Scientist: The target is a bacterial ferritin, possibly just one domain of it: MTLTAEKEYQHIGETAGATDHDFDLVHELTRRLETLWRCDQFIANASGKPELQKFWREIKQQEQQNVKRLKELICDEVKEECF
The starting design is a 94-residue minibinder: SEEEEERRRRRRLRRFFIRVIRRVFRRFFREFDYDPNDEDDDALDELFDEIIKLLLEFEDKLEEAIRKGASDEELEKLAEEYLAKIEELLEEYR

Predicted starting complex, target first:
């Protein structure tokens, strides 16, 4: 079953109003920041477990990059497109 | 079914959430000229984080209100309350 709203929004960014991708960008950003803010606590909680600490540090680095990129994409949407 | 009700609740939450986000982010990125690539703008990065914390609070309140059967009018009031909190935060920054 094809959603009618998805068909009508094929031209995203052409001032069609709220679109699913705008929500997805911001909601994903909030999730990444929430995880990122907790990583230092996760690393501290894993004291004495160096492989687990390494994993959380890797996650922290990934989330920092995700947050930066999501902010860039949202900024572009706001400043140059209809967001 | 329980899954259908959960989908309706998420759609409803999504509607009110995106309206607040749009007004806030339009103001923040345009009026404060936030550049996420500016490595020396710690104050705006901190302000952005505070805004997101309020939006996370708003999402939690929306979920709770929807689960308790809140009307659209009640959800709109909740949205207005959080918009006012965010606007106050932005004015204090100036």
């Amino acid at each position: 079953m094809t959603l009618t709203a998805e068909k009508e929004y094929q031209h995203i960014g052409e001032t069609a109003g709220a679109t699913d991708h705008d929500f997805d960008l911001v909601h994903e950003l909030t999730r990444r920041l929430e995880t990122l803010w907790r990583c230092d606590q996760f690393i501290a909680n894993a004291s004495g477990k160096p492989e687990l600490q390494k994993f959380w540090r890797e996650i922290k680095q990934q989330e920092q990059q995700n947050v930066k990129r999501l902010k860039e994409l949202i900024c572009d949407e706001v400043k140059e497109e209809c967001f | 079914s329980e899954e259908e009700e959960e989908r309706r609740r998420r759609r409803r939450l999504r509607r009110f959430f995106i309206r607040v986000i749009r007004r806030v982010f339009r103001r923040f990125f345009r009026e404060f000229d936030y550049d996420p690539n500016d490595e020396d703008d710690d104050a705006l990065d901190e302000l952005f984080d505070e805004i997101i914390k309020l939006l996370l609070e708003f999402e939690d309140k929306l979920e709770e209100a929807i689960r308790k059967g809140a009307s659209d009018e009640e959800l709109e009031k909740l949205a207005e309350e959080y918009l006012a909190k965010i606007e106050e935060l932005l004015e204090e920054y100036r």
Where do they meet?

Colleague: Mostly along target helices. The binder's first helix covers target Phe23, Val26, Ile74 and Phe83, a loop lies by target Lys71 and Cys75, and its second helix runs along target Thr30, Leu33 and Trp37. All structures and outcomes here are predictions, with no measured affinities behind them.

Scientist: Swaps are always in the binder, and each variant is compared with its parent, the best design so far. What about phenylalanine 48 to isoleucine?

Colleague: It is predicted to bind worse. In the second helix, Phe48 packs against target Leu29 and Lys71, while isoleucine reaches only Lys71. The smaller, branched side chain probably fills that space less well.

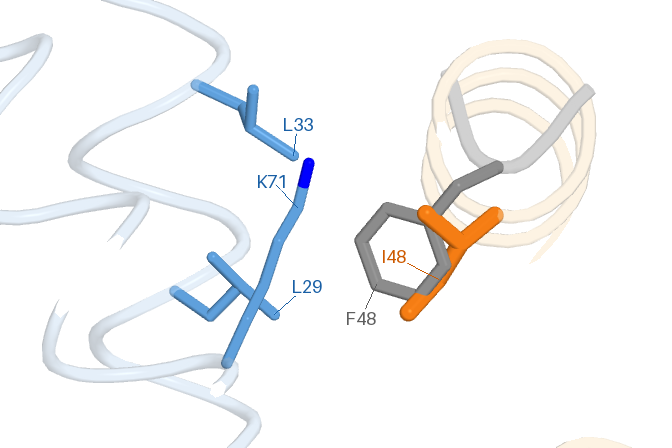
Phenylalanine 48 to isoleucine near target Leu29, Leu33 and Lys71, with the old side chain gray, the new one orange and target residues blue. The close-ups each come from a single predicted structure, whose polar contacts are dashed; the discussion ignores those that don't recur across predictions.

Scientist: Arginine 22 to histidine, aspartate 49 to asparagine, isoleucine 52 to leucine and lysine 53 to arginine?

Colleague: That set is predicted to be advantageous, and becomes the parent. His22 replaces a salt bridge to target Asp22 with a hydrogen bond. Asn49 leaves target Trp37 to hydrogen-bond with Lys71, which also gains a salt bridge from binder Asp45. Leu52 trades target Trp37 for Leu29, while Arg53 stays on that tryptophan. Leucine may fit the hydrophobic patch better, but no swap can be credited alone.

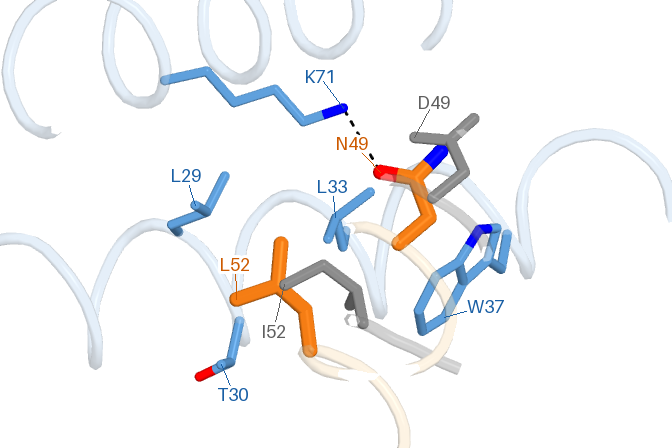
Isoleucine 52 to leucine and aspartate 49 to asparagine, with target Leu29, Leu33, Trp37 and Lys71.

Scientist: Tyrosine 34 to phenylalanine, asparagine 37 to methionine, asparagine 49 to serine and leucine 52 to alanine?

Colleague: The prediction is worse binding. Ala52 only grazes target Thr30 and Leu33, plausibly leaving a gap, and Ser49 loses the bond to target Lys71. In the loop, Phe34 moves from target Cys75 to Lys71, and Met37 cannot keep asparagine's hydrogen bonds to target Lys68 and Glu72.

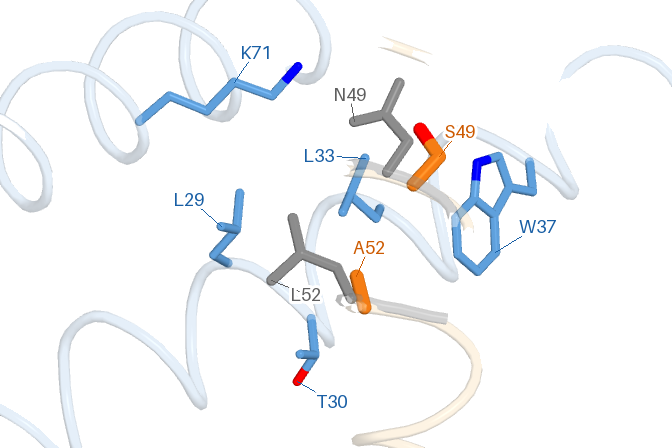
Leucine 52 to alanine and asparagine 49 to serine, with target Leu29, Thr30, Leu33 and Lys71.

Scientist: Phenylalanine 25 to tyrosine, asparagine 49 to glutamine, leucine 56 to serine and glutamate 59 to tyrosine?

Colleague: These are predicted to be very damaging. Leu56 covers target Thr30, Arg31 and Glu34, whereas serine packs only on Thr30, though it hydrogen-bonds to Glu34. Tyr59 replaces polar bonds to target His27 and Arg31 with packing. Tyr25 loses target Phe83, while Gln49 still bonds to target Lys71. Lost hydrophobic cover may contribute.

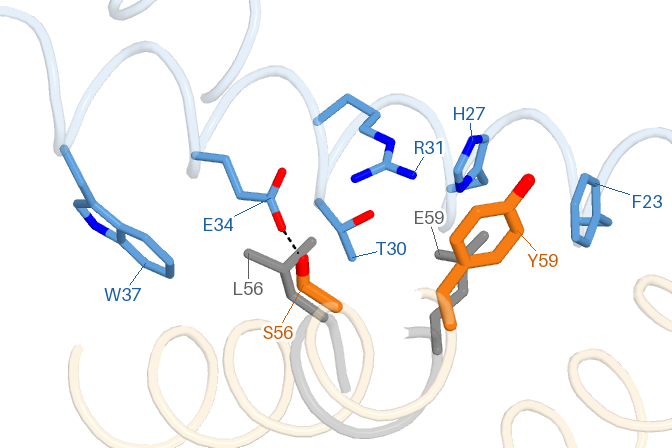
Leucine 56 to serine and glutamate 59 to tyrosine, with target His27, Thr30, Arg31 and Glu34.

Scientist: Glutamate 3 to leucine, arginine 26 to serine, proline 36 to glutamine and glutamate 59 to isoleucine?

Colleague: This variant is predicted to bind far worse. Loop residue Pro36 rests on target Lys71, Glu72 and Cys75. Glutamine slides to Lys68 and Lys71, and binder Asn37 lets go of Glu72, so proline's rigidity may position the loop. Ile59 also forfeits glutamate's polar bonds. Positions 3 and 26 have little contact to lose.

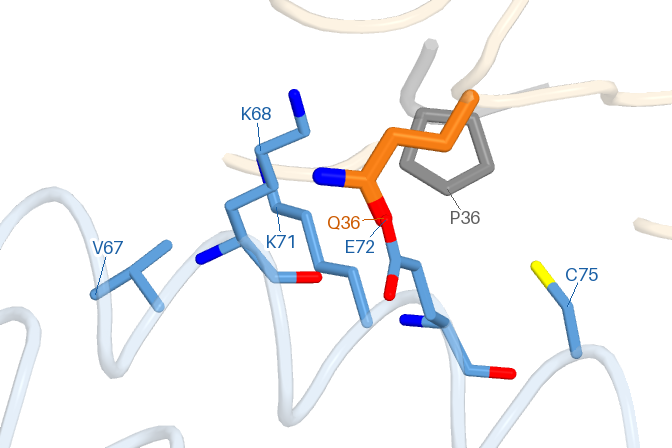
Proline 36 to glutamine, with target Lys68, Lys71, Glu72 and Cys75.

Scientist: Phenylalanine 17 to isoleucine, proline 36 to phenylalanine, leucine 55 to methionine and glutamate 59 to methionine?

Colleague: They are predicted to be severely damaging. The parent's Phe17 lies on target Phe23, and Pro36 and Glu59 also hold contacts, but the variant has no reliable placement, so the cause is unclear.

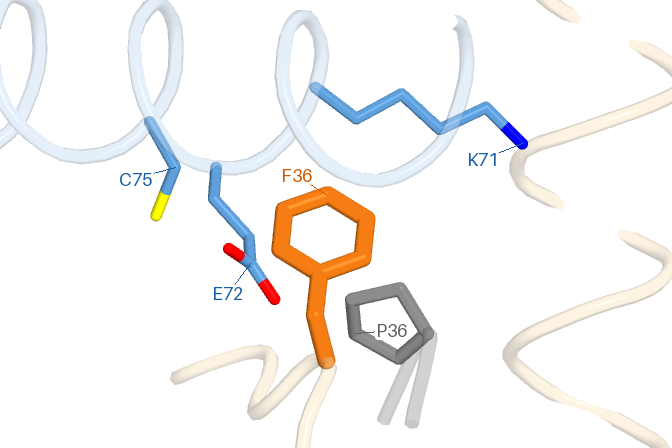
Proline 36 to phenylalanine, with target Lys71, Glu72 and Cys75.

Scientist: Leucine 13 to glutamine?

Colleague: That is predicted to be tolerated, without displacing the parent. Leucine touches target Phe23 and glutamine makes no lasting contact, suggesting that this first-helix position is peripheral.

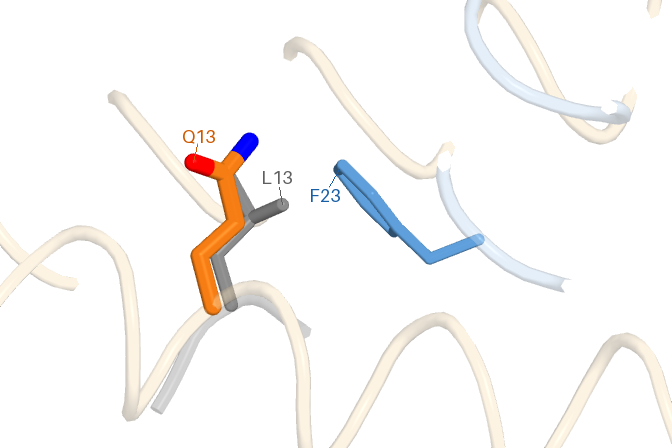
Leucine 13 to glutamine beside target Phe23.

Scientist: Phenylalanine 48 to glutamate?

Colleague: Predicted binding is much worse. Glutamate keeps the packing on target Lys71 and adds a salt bridge, but binder Asp45 loses its own bridge to that lysine. Given the isoleucine result, this site seems to favor a large ring, and a charge pair is no substitute.

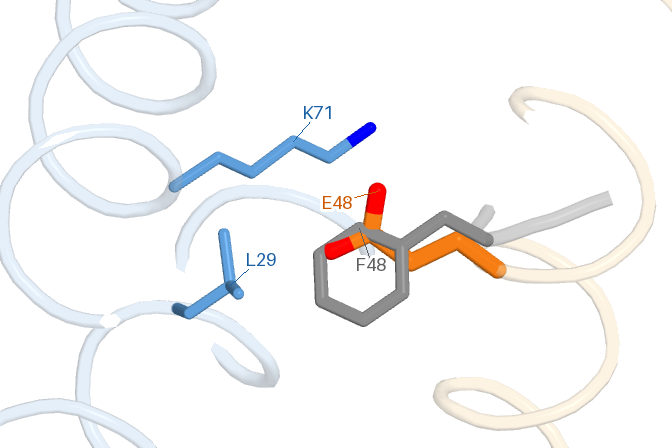
Phenylalanine 48 to glutamate, with target Leu29 and Lys71.

Scientist: Phenylalanine 25 to leucine, arginine 53 to lysine, glutamate 59 to lysine and glutamate 80 to aspartate?

Colleague: The combination is predicted to be damaging. Leu25 keeps target Val26 and Phe83 but misses Ile74. Lys59 puts a positive charge where glutamate paired with target Arg31, which may be unfavorable. Lys53 stays on target Trp37, and position 80 is off the interface.

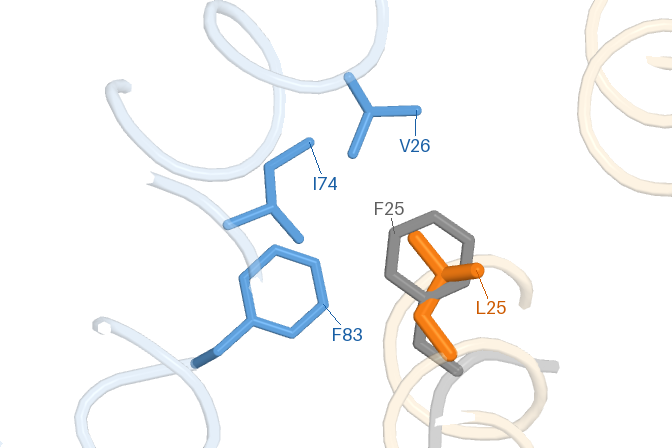
Phenylalanine 25 to leucine, with target Val26, Ile74 and Phe83.

Scientist: Glutamate 3 to tryptophan, isoleucine 21 to tryptophan, arginine 26 to methionine and aspartate 45 to tryptophan?

Colleague: Far worse binding is predicted, and no dependable arrangement emerges. Tryptophan might crowd Ile21's place against target Val26 and Phe83, and cannot make Asp45's salt bridge, but those are guesses.

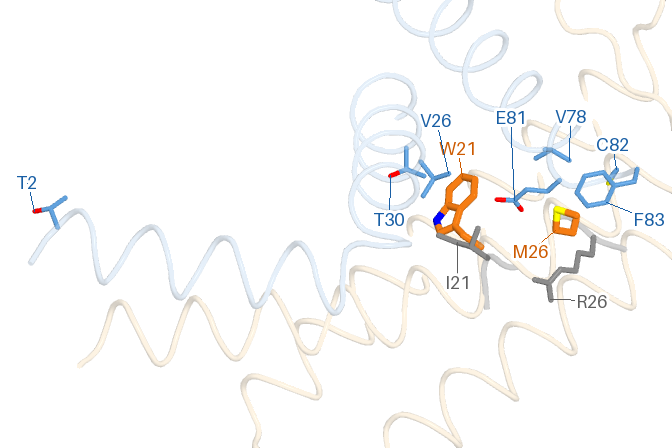
Isoleucine 21 to tryptophan and arginine 26 to methionine, with target Val26, Val78 and Phe83.

Scientist: Arginine 14 to lysine, phenylalanine 17 to histidine, phenylalanine 25 to tyrosine and leucine 52 to glutamate?

Colleague: This one is predicted to bind worse. Arg14 bridges target Asp20 and Asp24, lysine only Asp20. Glu52 hydrogen-bonds to target Thr30 but leaves Leu29 and brings a probably costly charge against Leu33. His17 and Tyr25 keep their packing, though the binder shifts and its Asp45 and Asn49 lose their bonds to target Lys71.

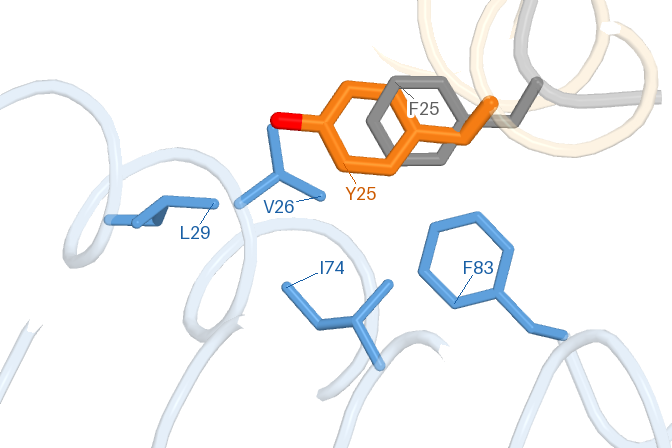
Phenylalanine 25 to tyrosine, with target Val26, Leu29, Ile74 and Phe83.

Scientist: Arginine 7 to glycine, isoleucine 18 to phenylalanine, phenylalanine 25 to alanine and leucine 56 to phenylalanine?

Colleague: They are predicted to be tolerated, and the parent stays. Ala25 retains only target Phe83, so that ring is not indispensable. The binder repositions, perhaps compensating: Phe18 trades target Phe23 for Thr19, Phe56 keeps leucine's partners, and Arg53 gains a salt bridge to target Glu34. Position 7 has almost no contact to lose.

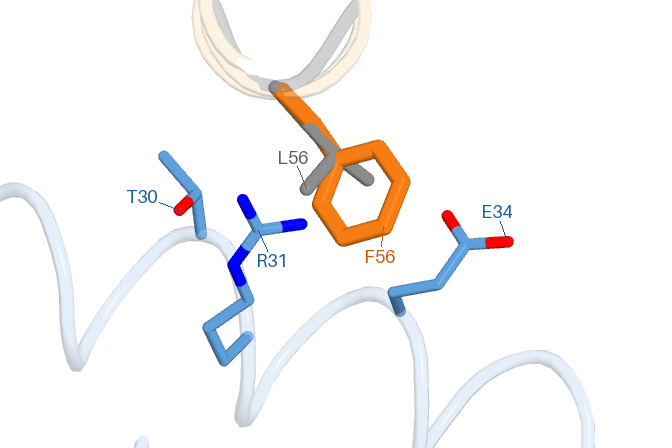
Leucine 56 to phenylalanine with target Thr30, Arg31 and Glu34, the old binder overlaid on the new pose.

Scientist: Glutamate 3 to proline, isoleucine 21 to valine, phenylalanine 29 to tyrosine and proline 36 to methionine?

Colleague: These are predicted to be damaging. Met36 loses target Cys75 and binder Asn37 again releases target Glu72, consistent with proline organizing the loop. Tyr29 also loses target Ile74. Val21 keeps its partners, and Pro3 has none.

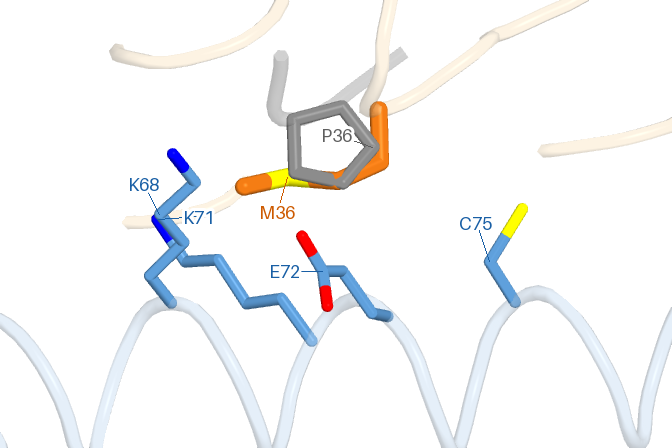
Proline 36 to methionine, with target Lys68, Lys71, Glu72 and Cys75.

Scientist: Phenylalanine 25 to isoleucine, leucine 55 to glutamate, leucine 56 to valine and glutamate 59 to serine?

Colleague: The variant is predicted to bind much worse. Ile25 misses target Ile74, Val56 misses target Arg31, Ser59 holds nothing, and Glu55 only brushes target Thr30. The binder shifts, losing Arg14's salt bridges and Phe17's contact with target Phe23. The losses may add up.

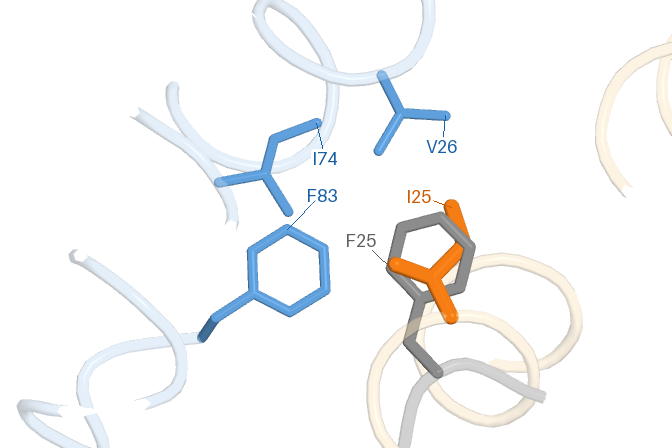
Phenylalanine 25 to isoleucine with target Val26, Ile74 and Phe83, the old binder overlaid on the new pose.

Scientist: Arginine 7 to aspartate, phenylalanine 17 to tyrosine, asparagine 49 to glutamine and glutamate 59 to aspartate?

Colleague: Worse binding is predicted, which the contacts only partly explain. Tyr17 adds target Val26 and His27, Asp59 keeps glutamate's bonds, and Asp7 has no partner. However, Gln49 fails to bond with target Lys71, and the loop loses links to target Glu72 and Cys75.

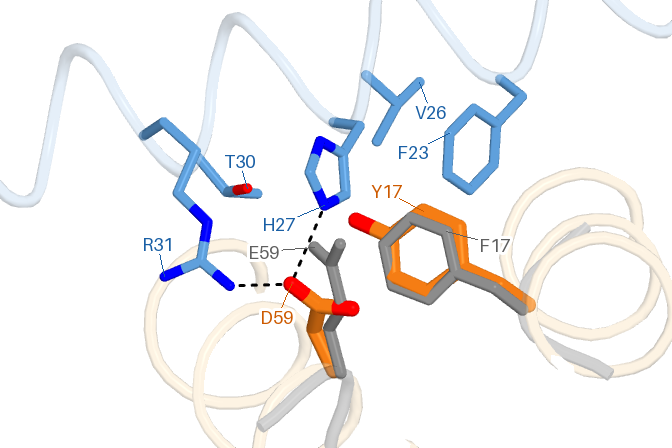
Phenylalanine 17 to tyrosine and glutamate 59 to aspartate, with target Phe23, Val26, His27 and Arg31.

Scientist: Arginine 26 to glutamine, arginine 53 to glutamine, glutamate 59 to tyrosine and aspartate 60 to glutamate?

Colleague: The set is predicted to be tolerated, so the parent remains. Tyr59 packs on target Phe23 and His27, perhaps offsetting its lost polar bonds, while Glu60 still bridges target Arg31 despite nearby Glu34. Both glutamines keep their contacts. Tyr59 alone therefore seems unlikely to explain the earlier large loss.

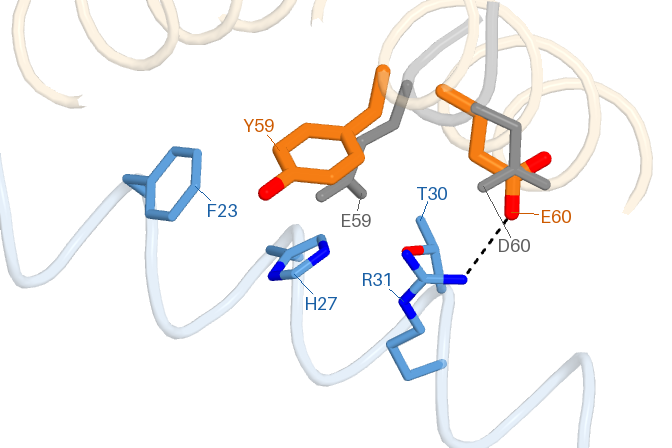
Glutamate 59 to tyrosine and aspartate 60 to glutamate, with target Phe23, His27 and Arg31.

Scientist: Arginine 10 to glutamate?

Colleague: It is predicted to be advantageous, and is carried forward. Neither residue holds a steady target contact, so the interface doesn't explain it. Glutamate might ease repulsion within the arginine-rich first helix.

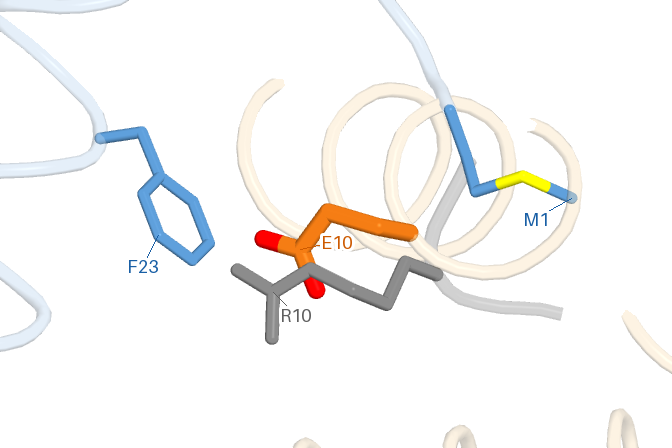
Arginine 10 to glutamate, with target Met1 and Phe23.

Scientist: Which design is best overall?

Colleague: That one, combining Glu10, His22, Asn49, Leu52 and Arg53. It is predicted to bind far better than the start, with a confidently modelled interface: SEEEEERRRERRLRRFFIRVIHRVFRRFFREFDYDPNDEDDDALDELFNEILRLLLEFEDKLEEAIRKGASDEELEKLAEEYLAKIEELLEEYR

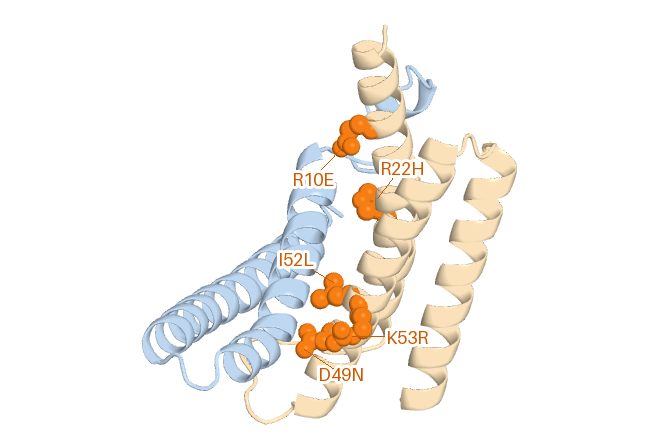
The final complex, target pale blue and binder pale orange, with side chains that differ from the start as orange spheres.

Scientist: So what does this target want?

Colleague: The predictions favor a hydrophobic face: binder Phe17, Ile21, Phe25 and Phe29 over target Phe23, Val26, Ile74, Val78 and Phe83, though position 25 can shrink alongside other swaps. They favor leucine at binder 52 against target Leu29 and Leu33, a large hydrophobe at binder 56, and Pro36 in the loop. Around this, binder Arg14 pairs with target Asp20 and Asp24, binder Asp45 and Asn49 hold target Lys71, and glutamate or tyrosine at binder 59 meets target His27.

Only Phe48 and Glu10 have favorable evidence from single swaps, so the rest is less certain. The predictions argue against losing the ring at 48, replacing Pro36, shrinking 52 or 56, and putting charge into the hydrophobic patches.